Designing a minibinder against a DUF7768 domain-containing protein

Target, a DUF7768 domain-containing protein: MKRPLAYITAAWSGSEIENAETAARYCRQVYDAGYSPICPLLLTARFLHDAVPQEHKDGLDIARDYLRRSRVLVVCGRSIDETVKNDIATAERLRITATTLDGILTVKGQGRGDSNSR

Starting binder: SPEEEARLLAEARRLAEEHMGDVSYRIGRQEPLEGEEDIITFTARRVIPSSDGKIYLSSAEFIIRPDGSTEVTLFPPFELDDLSQ

Computed backbone of the complex, before any changes:
């Protein structure tokens, strides 16, 4: 079965290397839950200059295009910063489900003990 | 067609009432994903004030297939600090 996209959002507060390592851990868990994980803002930060107003807007537009094509927004980590809040609001406007990493693991049978049936 | 969308939305609202137990959900149709154009997906969400003074988001997904069958996924609520209304 095709793995639907899952858009990972988080309060990316570390260095570039730290955020990449953290994203890989989130991506692995979301992949194990049967999704194709993506972290678009970590990628756009690598090739767009956020201080240039047009490129800031383009980065948000690119991320929104990815979110529009996703089955679910997955909030990862324990912090909800302005980026995460904005992503949740965008998902609501796009009629896309928002949940947490723990929520994904719970409904896919990885986080709550008695959920290995399928 | 607008009439078909209204009928599907009404069905999604009935499913939300059946599985989530009240009528306070905001329900909307998710745009069809490439390769899944024959299924209809609705997202239901509810913002829940709690006695601990926090606000929680509860959400669910309802998939309606061409044969009329449905799949319901209920996600655990999670804490939300700032979605005010």
């Amino acid at each position: 079965m095709k793995r639907p996209l899952a858009y990972i959002t988080a309060a990316w507060s570390g260095s570039e290397i730290e955020n990449a390592e953290t994203a890989a851990r989130y991506c692995r868990q979301v992949y194990d839950a049967g999704y194709s994980p993506i972290c678009p803002l970590l990628l756009t930060a690598r090739f767009l200059h956020d201080a240039v107003p047009q490129e800031h807007k383009d980065g948000l537009d690119i991320a929104r295009d990815y979110l529009r094509r996703s089955r679910v927004l997955v909030v990862c980590g324990r912090s909800i910063d302005e980026t995460v809040k904005n992503d949740i609001a965008t998902a609501e406007r796009l009629r896309i489900t928002a949940t947490t990493l723990d929520g994904i693991l719970t409904v896919k049978g990885q986080g709550r003990g008695d959920s290995n049936s399928r | 067609s607008p009439e078909e969308e209204a009928r599907l939305l009404a069905e999604a609202r009935r499913l939300a009432e059946e599985h989530m137990g009240d009528v306070s959900y905001r329900i909307g149709r998710q745009e069809p994903l490439e390769g899944e154009e024959d299924i209809i997906t609705f997202t239901a969400r509810r913002v829940i004030p709690s006695s601990d003074g926090k606000i929680y988001l509860s959400s669910a997904e309802f998939i309606i297939r061409p044969d009329g069958s449905t799949e319901v996924t209920l996600f655990p609520p999670f804490e939300l600090d700032d979605l005010s209304q």

All structures here are computed, and every statement about binding is a prediction drawn from a modelled interface, not a measurement.

1. Problem: How does I39M/F75S affect the starting binder? Solution: The mutant is predicted to bind much more weakly. Binder F75 lies against target T97, T99, G103, I104 and V107, while binder I39 only grazes target R71. The mutant cannot be placed reliably, plausibly because small, polar serine cannot cover the ring's patch.

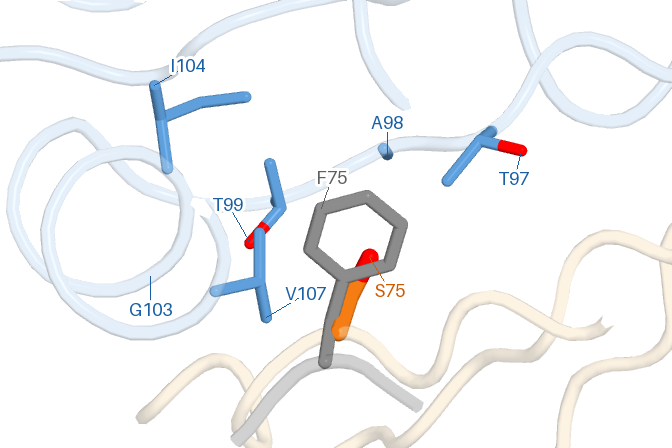
F75S beside target T97, T99, I104 and V107, with the old side chain gray, the new one orange and target residues blue. These views use one predicted model apiece and draw its polar contacts as dashes; some don't hold up in repeat predictions, and the text doesn't count them.

2. Problem: What does E34W/D82Y do? Solution: Predicted binding is about the same, so the starting design stays. Binder D82 loses its salt bridge to target K85, and neither new aromatic finds a lasting partner. The bridge may be dispensable, or offset by new packing of binder E61 on target R71 and binder F78 on target A98.

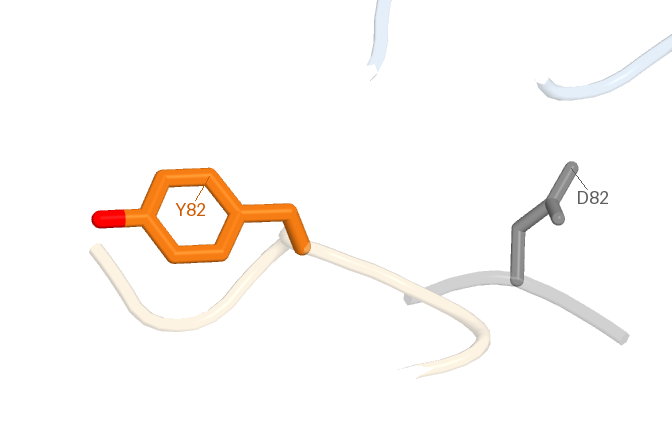
D82Y, with no target residue near enough to draw.

3. Problem: How does E61D/P76S fare? Solution: It is a far poorer predicted binder, with no dependable pose. Binder loop residue P76 normally rests on target G103 and T106, whereas binder E61 makes only marginal contact. Losing proline's rigidity and packing is a likely cause, though the changes are not separated.

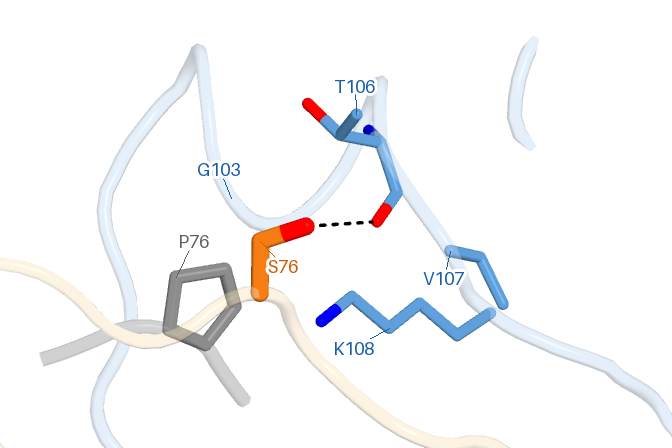
P76S near target G103, T106 and V107.

4. Problem: What follows from R29P/L57I/L80A? Solution: Much weaker binding is predicted, and the placement becomes uncertain. All three original residues only brush the target, so contacts explain little. Proline, which lacks a backbone hydrogen-bond donor, may disrupt the binder's first strand.

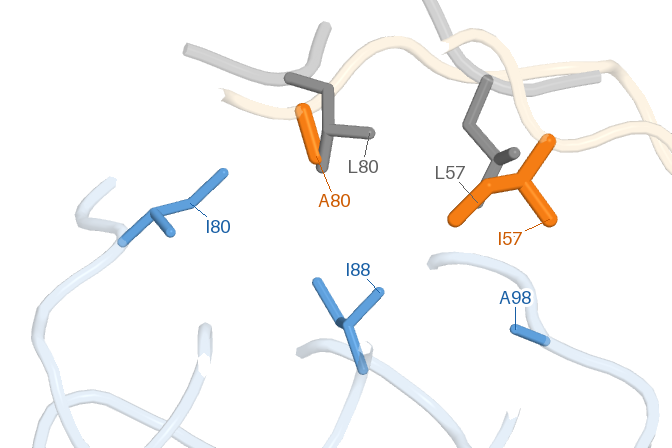
L80A and L57I near target I80, I88 and A98.

5. Problem: How does E36D/R45T/I55L compare? Solution: It is predicted to bind about as tightly and is not kept. Shorter side chains at binder positions 36 and 45 give up salt bridges to target R71 and E92, and binder position 55 still lacks steady contact. The binder shifts and its R26 packs against target E92 and R95, perhaps compensating.

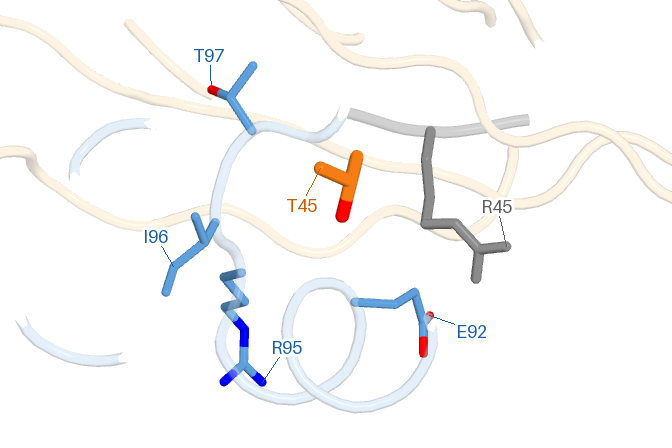
R45T near target E92, R95 and I96.

6. Problem: What is the effect of P76R/D82G? Solution: The mutant is predicted to bind far more weakly, and its pose is unresolved. Flexible arginine replaces the proline that meets target G103 and T106, and glycine removes the acid paired with target K85. Since mutant 2 tolerates losing that pair, suspicion falls on P76R, although glycine could also loosen the binder's fifth strand.

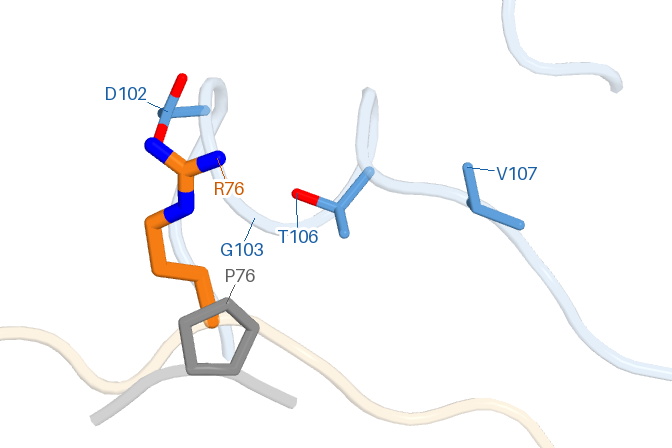
P76R near target D102, G103 and T106.

7. Problem: What happens with F78I/L83A? Solution: This is a poorer predicted binder, lacking a trustworthy pose. Binder F78, on the fifth strand, spans target V75, I88, T99 and T100, while binder L83 has no stable contact. Smaller, branched isoleucine probably fills that partly hydrophobic surface less well.

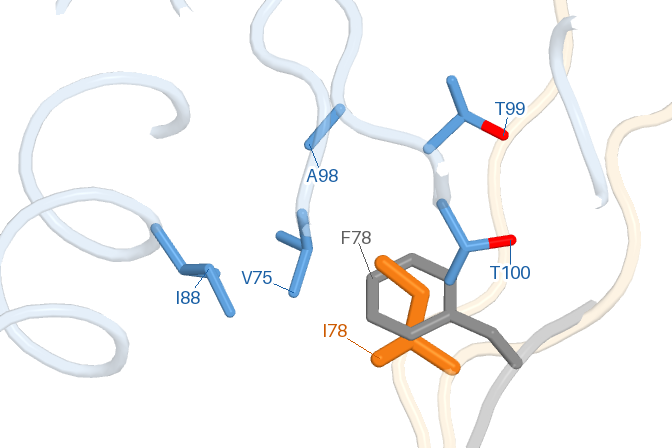
F78I near target V75, I88, T99 and T100.

8. Problem: How does L80V/D81E fare? Solution: It is predicted to bind more tightly and becomes the best design so far. Binder V80 packs against target I88, which leucine only skimmed. Binder E81 just reaches target K85, and binder F78 adds contact with target A98. Valine favors strands and may seat this one better, but either change could contribute.

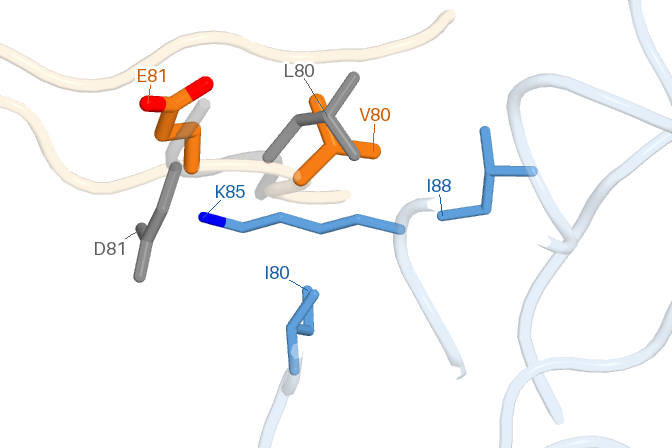
L80V and D81E near target I80, K85 and I88.

9. Problem: What does G28K/V72L/F78D do to this new design? Solution: Predicted binding is much weaker, with no reliable placement. Aspartate replaces the binder ring covering target V75, A98, T99 and T100, while binder G28 and V72 have little or no contact to lose. Lost packing may matter, but so may the added bulk on the binder's first and fourth strands.

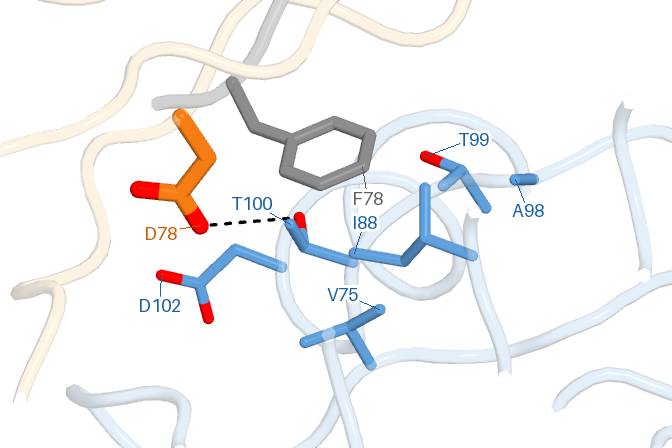
F78D near target V75, A98, T99 and T100.

10. Problem: How does V72W/P76L compare? Solution: It is a much poorer predicted binder whose position cannot be settled. Binder V72 has no steady target partner, whereas binder P76 sits against target G103 and T106. Leucine preserves hydrophobicity, so proline's shape may be what counts, though bulky tryptophan could also interfere.

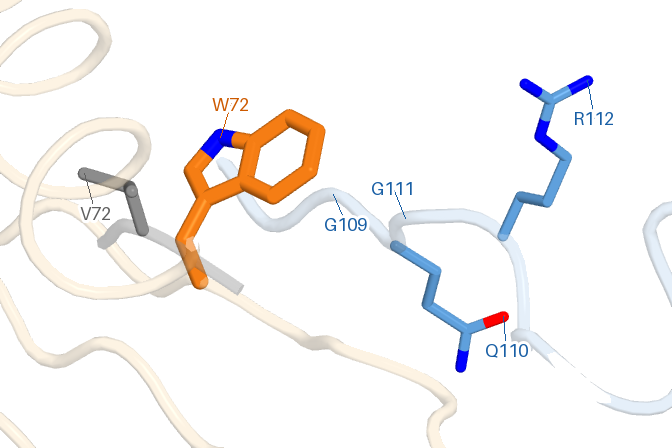
V72W near target G109, Q110, G111 and R112.

11. Problem: What comes of L57R/V72I? Solution: The mutant is predicted to bind much more weakly. Binder L57, on the third strand, lightly touches target I88 and A98. Arginine instead forms a salt bridge with target E92, but binder R26 loses its own bridge there and binder F78 leaves target V75. Binder position 72 remains unengaged. The new charge seems to compete with an existing pairing.

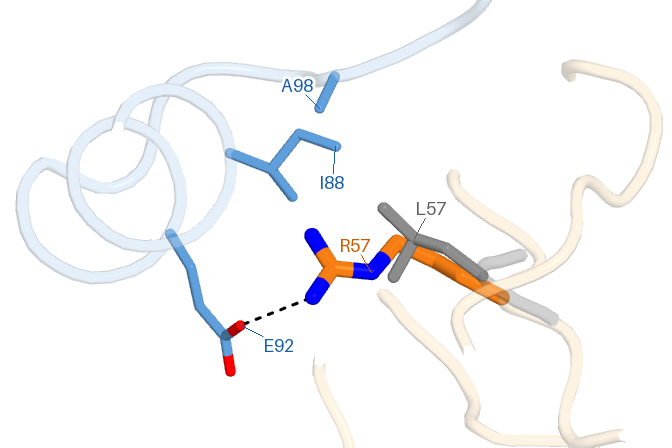
L57R near target I88, E92 and A98.

12. Problem: What does T43I/F78H do? Solution: It gives a far poorer predicted binder without a credible pose. Binder T43, on the second strand, hydrogen-bonds to the backbone of target R95 and packs along target R95 to T97. Isoleucine lacks threonine's hydroxyl, and histidine is more polar than phenylalanine, so either change could spoil the fit.

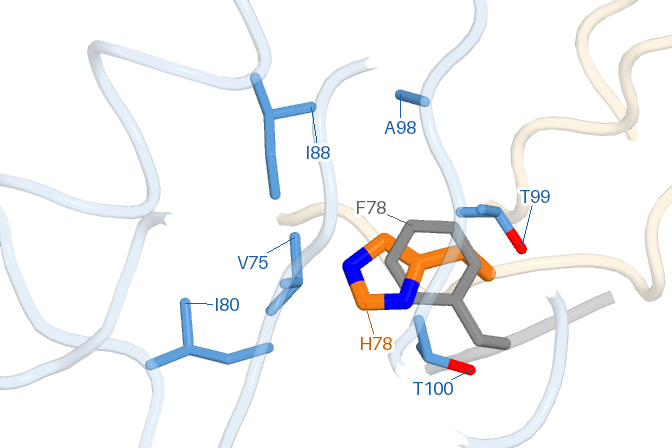
F78H near target V75, A98, T99 and T100.

13. Problem: How does L33G/F75M fare? Solution: Much weaker binding is predicted, and no clear arrangement emerges. Glycine removes the binder loop side chain lying on target R69, S70 and R71. Flexible methionine replaces the flat ring on target T97, T99 and V107. Both patches may suffer.

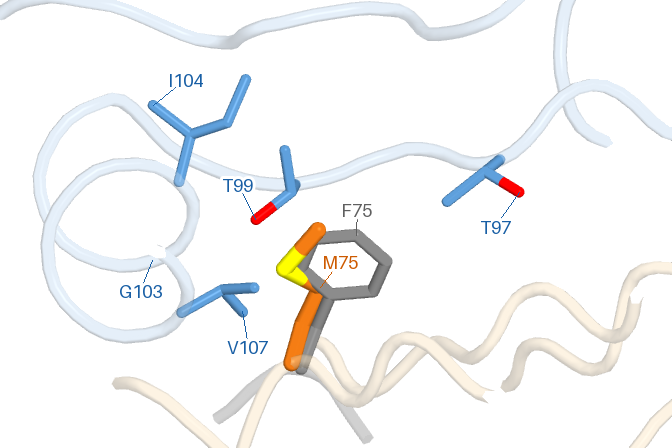
F75M near target T97, T99 and V107.

14. Problem: What happens with V47E/F78D? Solution: The mutant is predicted to bind more tightly and is now the best design so far. In a shifted pose, binder D78 trades most of the ring's packing for a salt bridge to target R78 and a hydrogen bond to target T100, despite the nearby negative charge of target D102. Binder I55 and L57 gain packing on target K85 and V75, respectively. Binder position 47 has no steady contact before or after, so contacts leave its role unexplained. Mutant 9 also carries F78D, which suggests that the accompanying changes matter.

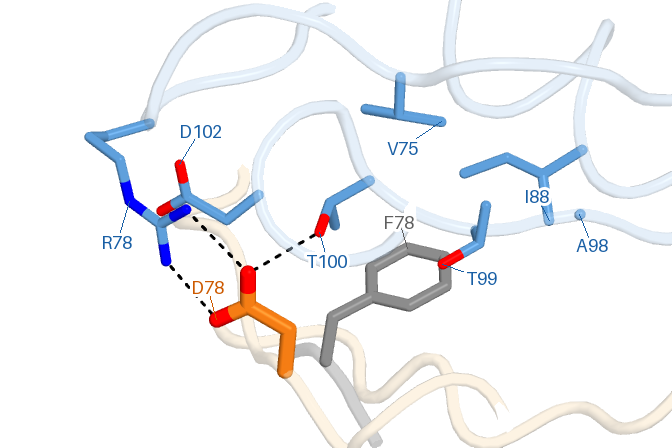
F78D near target R78, T100 and D102.

15. Problem: What follows from R45E/V80I? Solution: This is a much poorer predicted binder, with an uncertain pose. Binder R45 pairs with target E92, and binder V80 now rests on target R78 and I80. Neutral threonine at binder position 45 is tolerated in mutant 5, so repulsion from glutamate is a plausible cause, though the larger isoleucine may contribute.

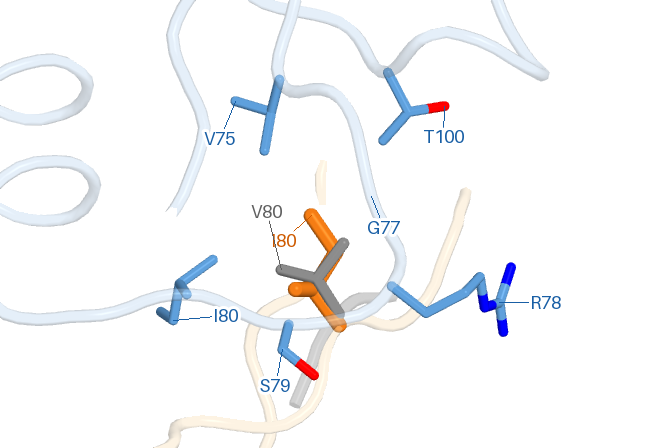
V80I near target R78 and I80.

16. Problem: How does Q30R/L74V/D78F compare? Solution: It is a better predicted binder and is carried forward. The pose shifts again as binder F78 exchanges aspartate's polar contacts for packing on target V75, I88, A98, T99 and T100. Binder R30 keeps glutamine's hydrogen bond to the backbone of target R71, drops the one to target S70 and leans on target R95. Binder E61 gains a salt bridge to target R71, while binder position 74 still only grazes target V107. No single change can take the credit.

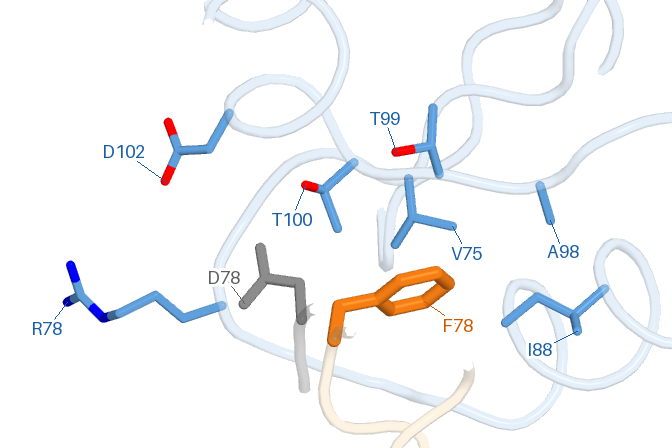
D78F near target V75, I88, A98 and T100.

The best design overall is mutant 16, predicted to bind much more tightly than the start. It carries Q30R/V47E/L74V/L80V/D81E, with binder F78 restored.

Final binder: SPEEEARLLAEARRLAEEHMGDVSYRIGRREPLEGEEDIITFTARREIPSSDGKIYLSSAEFIIRPDGSTEVTVFPPFEVEDLSQ

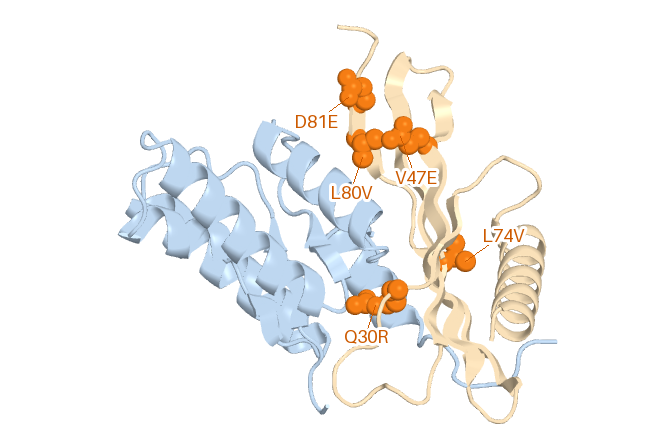
The final complex, with the target pale blue, the binder pale orange and side chains that differ from the start as orange spheres.

For this target, the predictions favor a run of hydrophobic binder side chains: F75 over target T97, T99 and V107, rigid P76 against target G103 and T106, F78 across target V75, I88 and A98 to T100, and compact V80 on target I88. Aspartate at binder position 78 is an alternative only in some contexts, with a different pose.

They also favor polar partners alongside this packing. Positive binder R26 and R45 meet target E92, acidic binder E36 and E61 meet target R71, and binder E71 meets target R112. Binder R30, T43 and S59 hydrogen-bond to the target backbone, and binder L33 adds packing on target R69 to R71.

Because every mutant combines changes, the cautions are inferences. The predictions argue against replacing binder F75 or P76, stripping the side chain from binder L33, placing an acid opposite target E92, or adding an arginine at binder position 57 that competes for that glutamate.